Client: The target is a PTS EIIB type-4 domain-containing protein from Erysipelothrix.

Target sequence: MISLLRIDERLIHGQVAYSWTNTYKSQALMVITLNQKNDLERMSLELACPRNLKCFIVTIQEAVDLLKKYESKSIFVVTDCAEVVLELLKNGINIPTVNVGGLYHKSGRTQVSKTVFIDDTMREVFRKISDFGTKLEIRATPSDSPINLIKSL

Starting minibinder sequence: QEEEFFFERDSRRFFRRFRRIARRLLKVAKRGSNRNDRRMIIKVAEKLERQMDKGDNTSFLEEILRLV

Computed backbone of the complex, before any changes:
Amino acid sequence: MISLLRIDERLIHGQVAYSWTNTYKSQALMVITLNQKNDLERMSLELACPRNLKCFIVTIQEAVDLLKKYESKSIFVVTDCAEVVLELLKNGINIPTVNVGGLYHKSGRTQVSKTVFIDDTMREVFRKISDFGTKLEIRATPSDSPINLIKSL
Amino acid sequence: QEEEFFFERDSRRFFRRFRRIARRLLKVAKRGSNRNDRRMIIKVAEKLERQMDKGDNTSFLEEILRLV
């Protein structure tokens, strides 16, 4: 099962992955992206994974297969875009809560929090995710108080 | 099989990850590469060397630099 799903455009960086995976006592870390990572990108991500965790670096279909196979395991999931979450939900993956940790400034985005900038396309995706019953929270770190994303759209 | 996969000790899991990445990085470096790949190969090699125990390996980055 997914212990927490985090959206962060920087994927795995610094102490953030360590802090989150320890807080949720995760048995594995799974990075899910729309496009397959090349060998060098995969190596870099694997090296950023906490040493005590198995590391999966996969696309959506691979993630669906693995999450169903390892349903009894606590898996921390990180992705770089909200569409991945919506596709997982459409494939019947249970995701109770999504942490929106980092969506960075780009032209056409408006600021919702210190670390979260979204455009209208993302707003539509987040509403669809919420329609599945998934809770959406904004937290940059585990020590931050959660903000309800839907109330800030 | 799946149980061993998830219950490995930190040191054993790190050693397998390190060894697998080191071998694959050497293969990629030996194939020849463009300028962008060379920079990424060196960056990954630097990350690997920083994660090594000081007594385990003294020259992995030097071997990569010789190949690229």

Consultant: All structures and outcomes here are computed predictions, untested by experiment.

Client: What does F7G+L25M+D37F do to the starting binder?

Consultant: It is expected to reduce affinity. Originally, binder Leu25 and Asp37 rest against target Met43 and Leu40 respectively, while binder Phe7 grazes target Gln27. The variant cannot be placed reliably, so its contacts offer no explanation. The starting design stays.

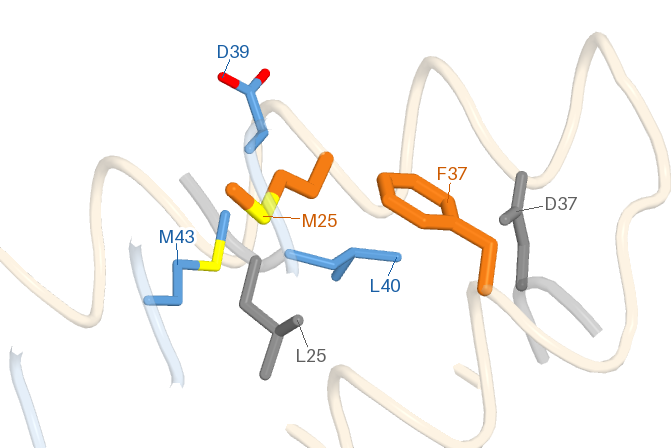
L25M and D37F overlaid on the earlier pose near target Asp39, Leu40 and Met43, with old side chains gray, new ones orange and target residues blue. Only one of the repeated predictions is pictured each time, with dashes for its possible hydrogen bonds; the text counts only contacts that most of the models share.

Client: How about E3S+R17I+R20K?

Consultant: The calculation strongly disfavors it. Binder Arg17 hydrogen-bonds to the backbone of target Glu46, Cys49 and Leu53, which an isoleucine side chain cannot do. That may matter, but the salt bridges from binder Glu3 to target Lys73 and binder Arg20 to target Glu46 are also at stake, and no dependable pose emerges.

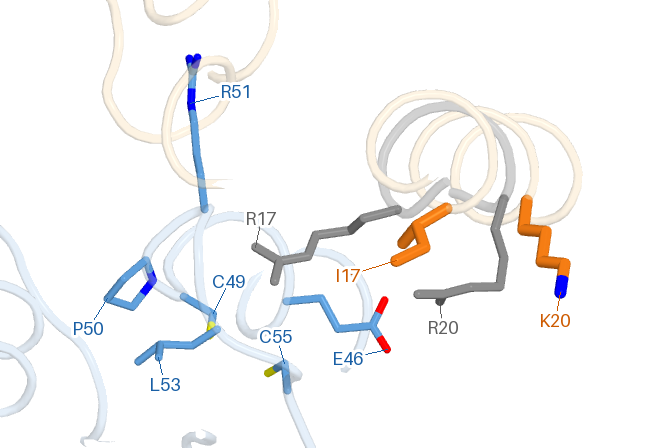
R17I and R20K overlaid on the earlier pose, near target Glu46, Cys49 and Leu53.

Client: And F6Y+R13Q+R17K?

Consultant: Predicted affinity is about unchanged, so the starting design stays. Binder positions 6 and 13 lose steady contact, while Lys17 keeps a hydrogen bond to the backbone of target Glu46. Binder Phe5 takes over target Gln27, Ala28 and Lys73 from Phe6, which may compensate.

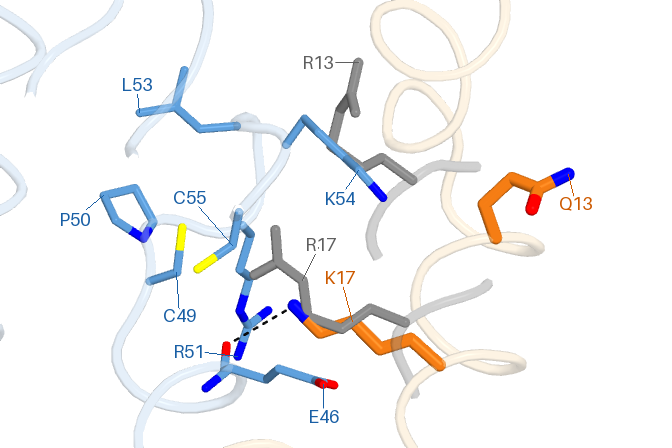
R17K and R13Q with target Glu46, Cys49, Leu53 and Lys54.

Client: What comes of F5V+R20D+D37E?

Consultant: This is expected to enhance affinity and becomes the best design so far. Binder Val5 keeps contact with target Lys54 but not Phe56, and binder Glu37 only brushes target Leu40. Binder Asp20 puts a like charge beside target Glu46, which now pairs with binder Arg24, previously the partner of target Asp39. Binder Glu2 gains a salt bridge to target Lys73. The edited sites look no better themselves, so the gain may be indirect.

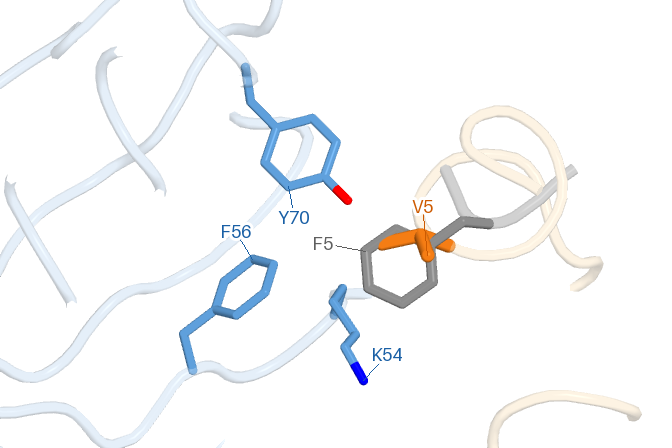
F5V with target Lys54, Phe56 and Tyr70.

Client: Building on that, what about L25M+E37L+L48F?

Consultant: A much weaker binder is expected. The pose shifts, and binder Met25 lies against target Leu40, where leucine met target Met43. Binder Phe48 still touches target Leu47 and Leu37 remains marginal, but binder Glu2 loses target Tyr70 and Lys73. Longer or bulkier side chains may seat the helices differently.

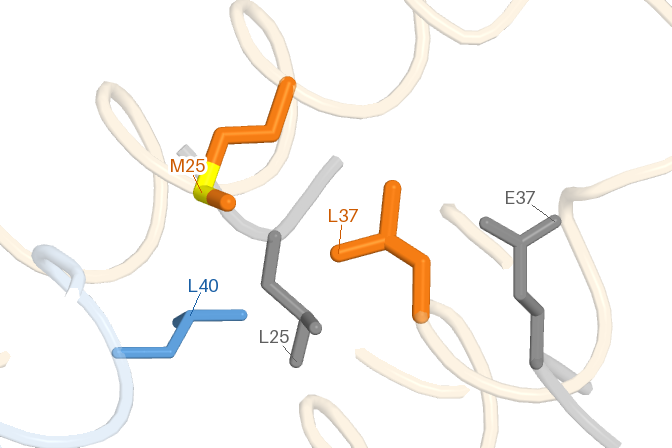
L25M and E37L near target Leu40, with the old binder overlaid on the new pose.

Client: How does F6Y+D10Y+R24N fare?

Consultant: It is disfavored by the calculation. Neither tyrosine finds a steady partner, whereas binder Phe6 lay in the patch around target Phe56 and binder Asp10 touched target Asn52. Short, neutral Asn24 gives up the salt bridge to target Glu46 and hardly reaches Met43. Any of these losses could contribute.

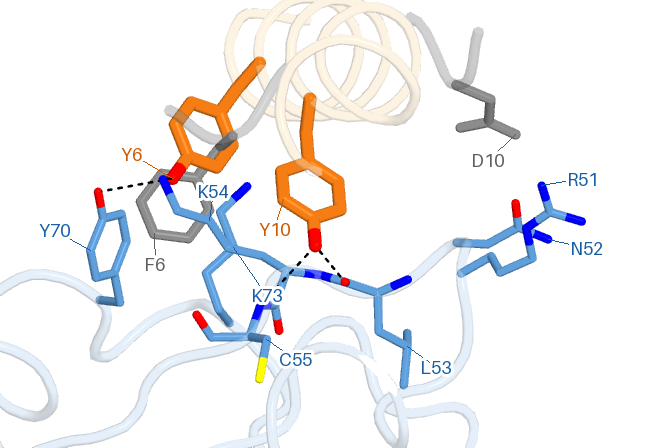
F6Y and D10Y near target Asn52, Tyr70 and Lys73, with the old binder overlaid on the new pose.

Client: What happens with E2Q+D10T+R17W?

Consultant: These replacements are expected to reduce affinity. Binder Trp17 leans on target Glu46, without arginine's hydrogen bonds to the backbone of target Cys49, Pro50 and Leu53. Backbone carbonyls probably suit a flexible, positively charged donor better. However, binder positions 2 and 10 also disengage, so the cause is not isolated.

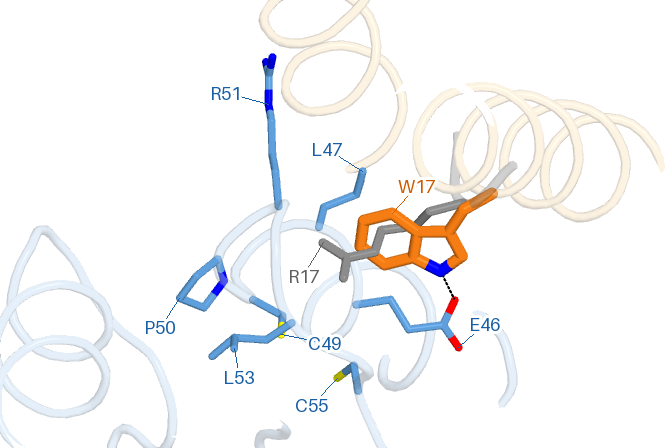
R17W with target Glu46, Cys49, Pro50 and Leu53.

Client: And V5T+R24A+E37L?

Consultant: That round is strongly disfavored by the calculation. Alanine can reproduce neither binder Arg24's salt bridge to target Glu46 nor its long reach across Met43. This is a plausible cost, though binder Val5, against target Lys54, and Glu37 change too, and the variant's placement is uncertain.

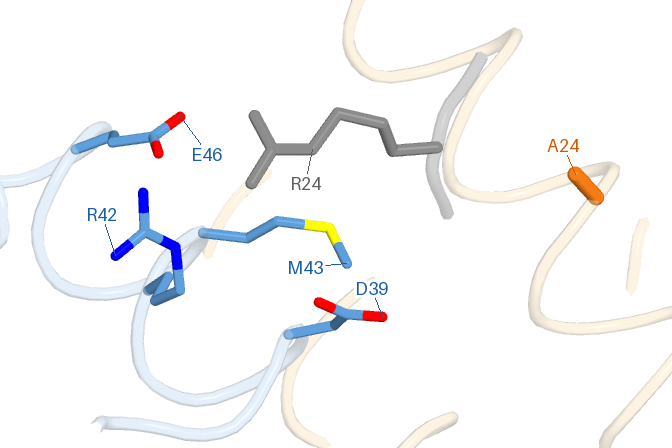
R24A overlaid on the earlier pose, near target Arg42, Met43 and Glu46.

Client: What does I21L+R31V+Q51E give?

Consultant: It is expected to reduce affinity sharply. Binder Leu21 retains target Met43 and Leu47 and adds Glu46, while binder Val31 loses a light touch on target Asp39. Binder Glu51 trades glutamine's hydrogen bonds with target Leu47 and Arg51 for a salt bridge to that arginine, and binder Glu2 loses its contacts. These changes do not clearly explain so large a drop.

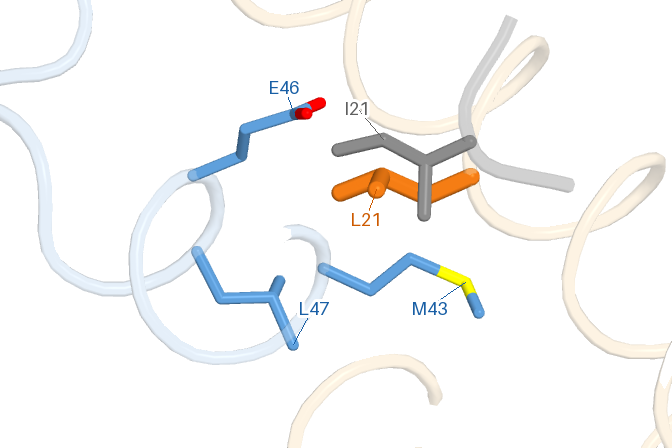
I21L with target Met43, Glu46 and Leu47.

Client: How about E8N+F14V+V44I?

Consultant: This is expected to be a stronger binder, and all three replacements carry forward. Binder Val44 only skimmed the target helix, whereas isoleucine, one carbon larger, nestles against target Leu40, Met43, Ser44 and Leu47. Better filling is a likely contributor. Still, binder Val14 also adds target Asn52 while keeping Arg51, and the binder's N-terminal loop rearranges its contacts, with Asn8 making no steady one.

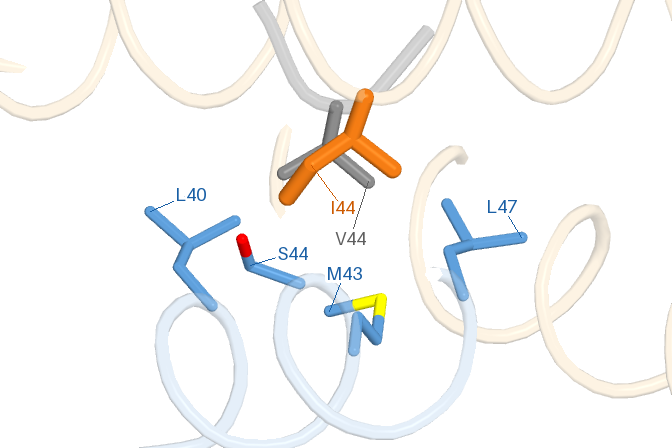
V44I with target Leu40, Met43, Ser44 and Leu47.

Client: From there, what about V14Y+L25R+E37W?

Consultant: The calculation heavily disfavors it. No reliable pose is found. Arginine puts a charge where binder Leu25 met the nonpolar target Met43, which is probably costly. Large rings at binder positions 14 and 37 might also crowd their former partners, target Arg51 and Leu40.

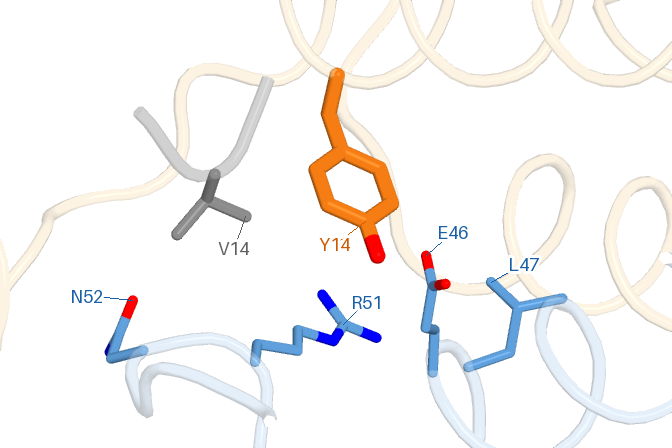
V14Y overlaid on the earlier pose, near target Leu47, Arg51 and Asn52.

Client: And F6Y+F18L+K43E?

Consultant: Expected affinity stays about level, and the replacements are not kept. Binder Tyr6 adds a hydrogen bond to target Lys54 and contact with Tyr70. Binder Leu18 scarcely reaches target Leu47, where phenylalanine covered both it and Arg51, so gain and loss may cancel. Binder position 43 has no steady contact either way.

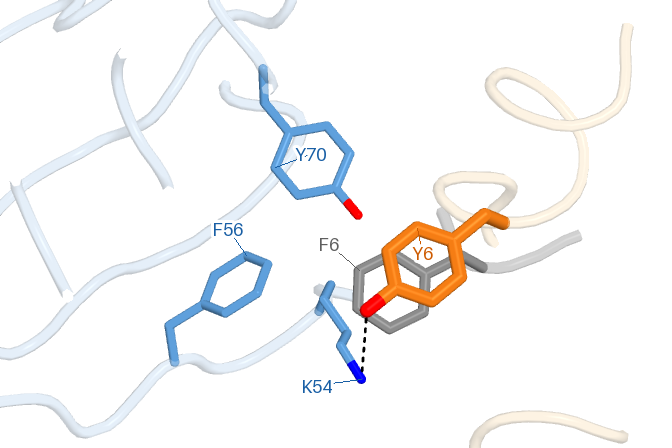
F6Y with target Lys54, Phe56 and Tyr70.

Client: What is the result of R9Y+R17K+I42R?

Consultant: It is favored by the calculation and becomes the best design so far. Binder Arg9 hydrogen-bonded to the backbone of target Ser26 and touched Asn52. Tyr9 instead lies along target Asn52, Leu53 and Lys54, with a backbone-to-backbone hydrogen bond to Asn52. Binder Lys17 bonds to the target backbone at Arg51 rather than Glu46 and Leu53, and binder Gln51 gains a bond to it at Leu47. Binder Arg42 has no steady partner. A closer fit along the target loop may explain the gain.

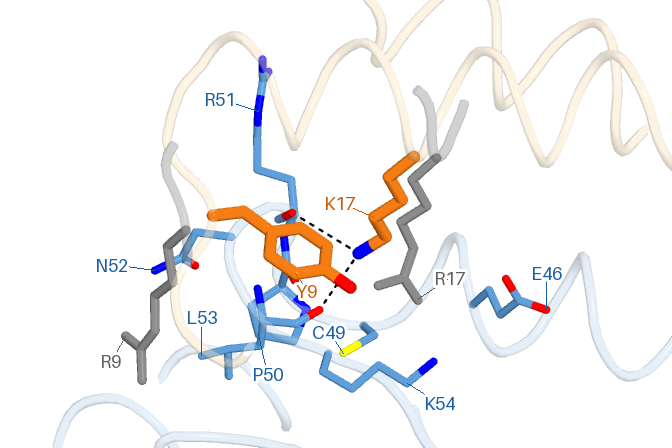
R17K and R9Y with target Glu46, Arg51, Asn52, Leu53 and Lys54.

Client: On that design, how does V14L+L25F+K47Y do?

Consultant: It is expected to be a far weaker binder. Binder Val14, Leu25 and Lys47 sit against target Arg51, Met43 and Leu47 respectively. Each replacement adds bulk, so crowding is possible, but there is no trustworthy pose to confirm it.

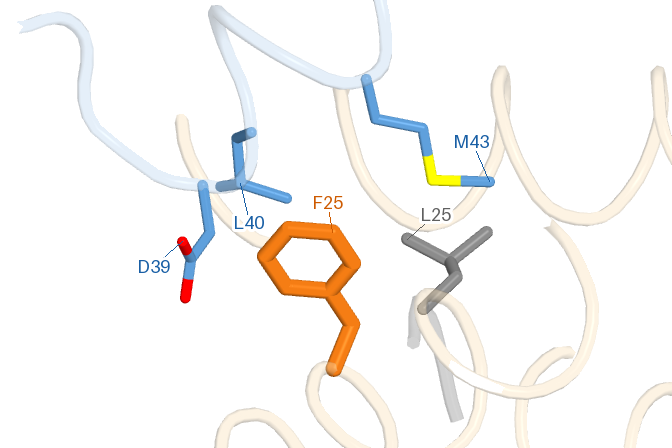
L25F with target Asp39, Leu40 and Met43.

Client: What about Y9K+R31F+I41Y?

Consultant: A large reduction in affinity is expected. The binder loses the Tyr9 ring along the target loop and Arg31's salt bridge to target Asp39, and a bigger side chain replaces Ile41 against target Leu40. With no reliable placement, these possible costs cannot be separated.

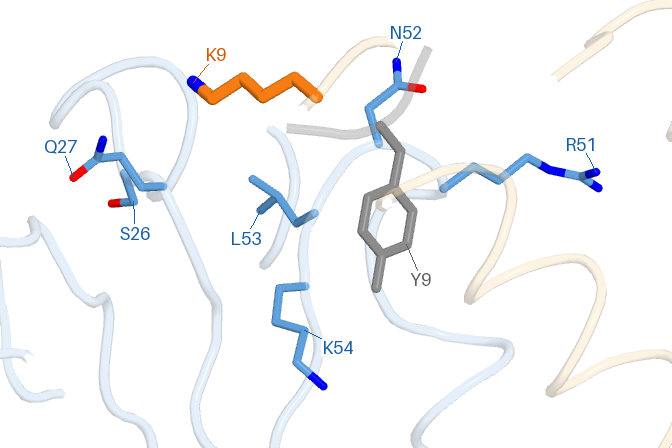
Y9K with target Asn52, Leu53 and Lys54.

Client: And I41M+I44N+Q51I?

Consultant: The calculation disfavors this round. Binder Met41 keeps target Leu40. Binder Asn44 hydrogen-bonds to target Ser44 and the Leu40 backbone but gives up isoleucine's packing on Leu40 and Met43. Binder Ile51 touches target Leu47 without glutamine's hydrogen bonds. The new polar contacts apparently do not repay what is lost.

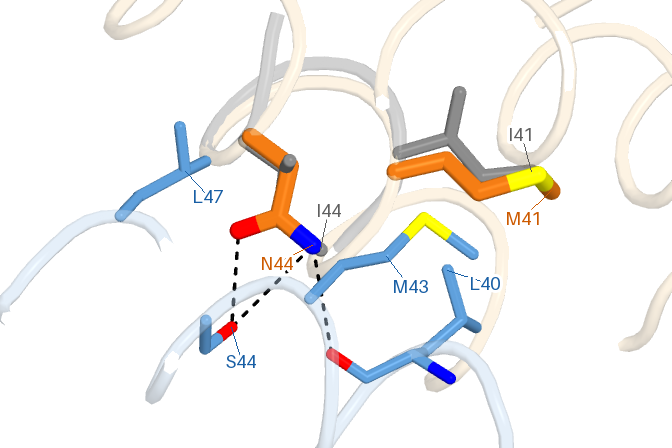
I44N and I41M with target Leu40, Met43, Ser44 and Leu47.

Client: How does Y9S+I21D+D53E turn out?

Consultant: It is expected to reduce affinity greatly. Binder Ile21 covers target Met43 and Leu47, where burying aspartate's charge would probably be expensive. Serine also removes the binder's Tyr9 ring, while binder Asp53 only grazed target Arg51. The variant has no dependable pose, so these reasons remain inferences.

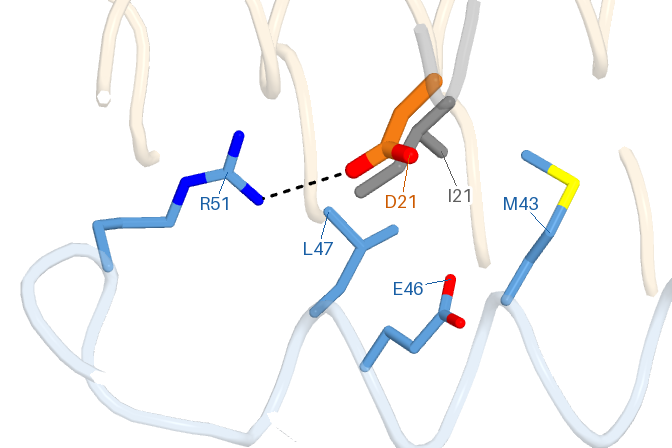
I21D with target Met43, Glu46, Leu47 and Arg51.

Client: What does M40Q+K47R+D53P do?

Consultant: It is neither favored nor disfavored by the calculation, and is not adopted. Binder Gln40 still rests on target Leu40, and binder Pro53 remains at the fringe of target Arg51. Binder Arg47 keeps target Leu47 and adds hydrogen bonds to Ser44, with no evident net benefit.

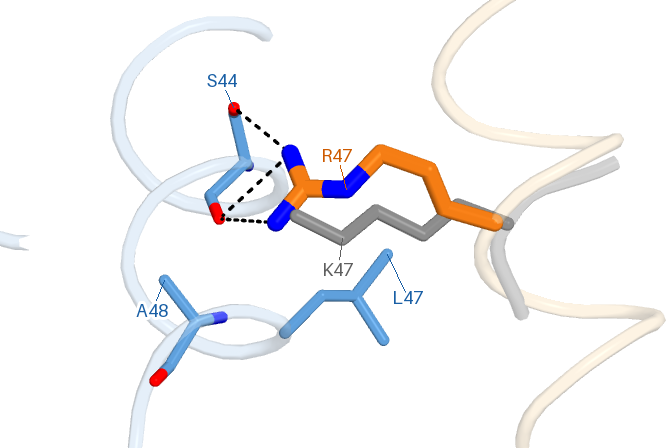
K47R with target Ser44, Leu47 and Ala48.

Client: Which design is best overall?

Consultant: The one combining F5V+R20D+D37E, E8N+F14V+V44I and R9Y+R17K+I42R. It is expected to be a much stronger binder than the start, and its interface is confidently predicted.

Final sequence: QEEEVFFNYDSRRVFRKFRDIARRLLKVAKRGSNRNERRMIRKIAEKLERQMDKGDNTSFLEEILRLV

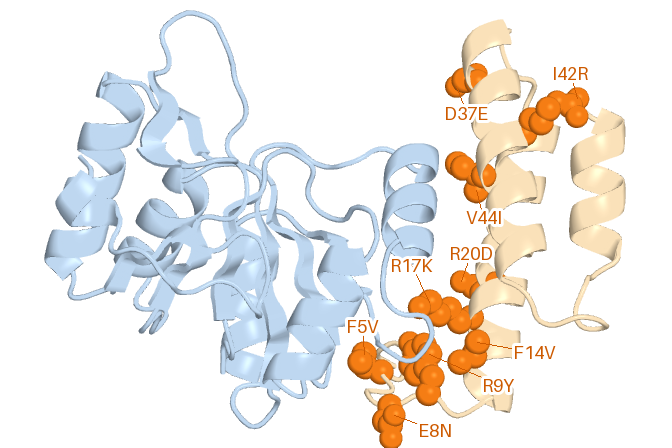
The final complex, with the target pale blue, the binder pale orange and side chains that differ from the start as orange spheres.

Client: So what does this target want from a binder?

Consultant: The predictions favor a snug, largely nonpolar face over target Leu40, Met43 and Leu47. Binder Phe18, Ile21, Leu25, Val28, Ile41, Ile44 and Leu48 supply it. At its rim, binder Arg24 and Arg31 pair with target Glu46 and Asp39, and hydrogen-bond donors at binder Lys17 and Gln51 meet the target backbone. In the binder's loop, aromatic rings suit two sites: Tyr9 along target Asn52 to Lys54, and Phe7 in the patch around target Phe56 and Tyr70.

Since the replacements come in groups, advice on single positions is tentative. The predictions argue against charged or polar residues at binder positions 21, 25 and 44, extra bulk at 25, nonpolar residues at 17 and 51, and removing the rim arginines. They favor keeping the close packing over trading it for extra hydrogen bonds.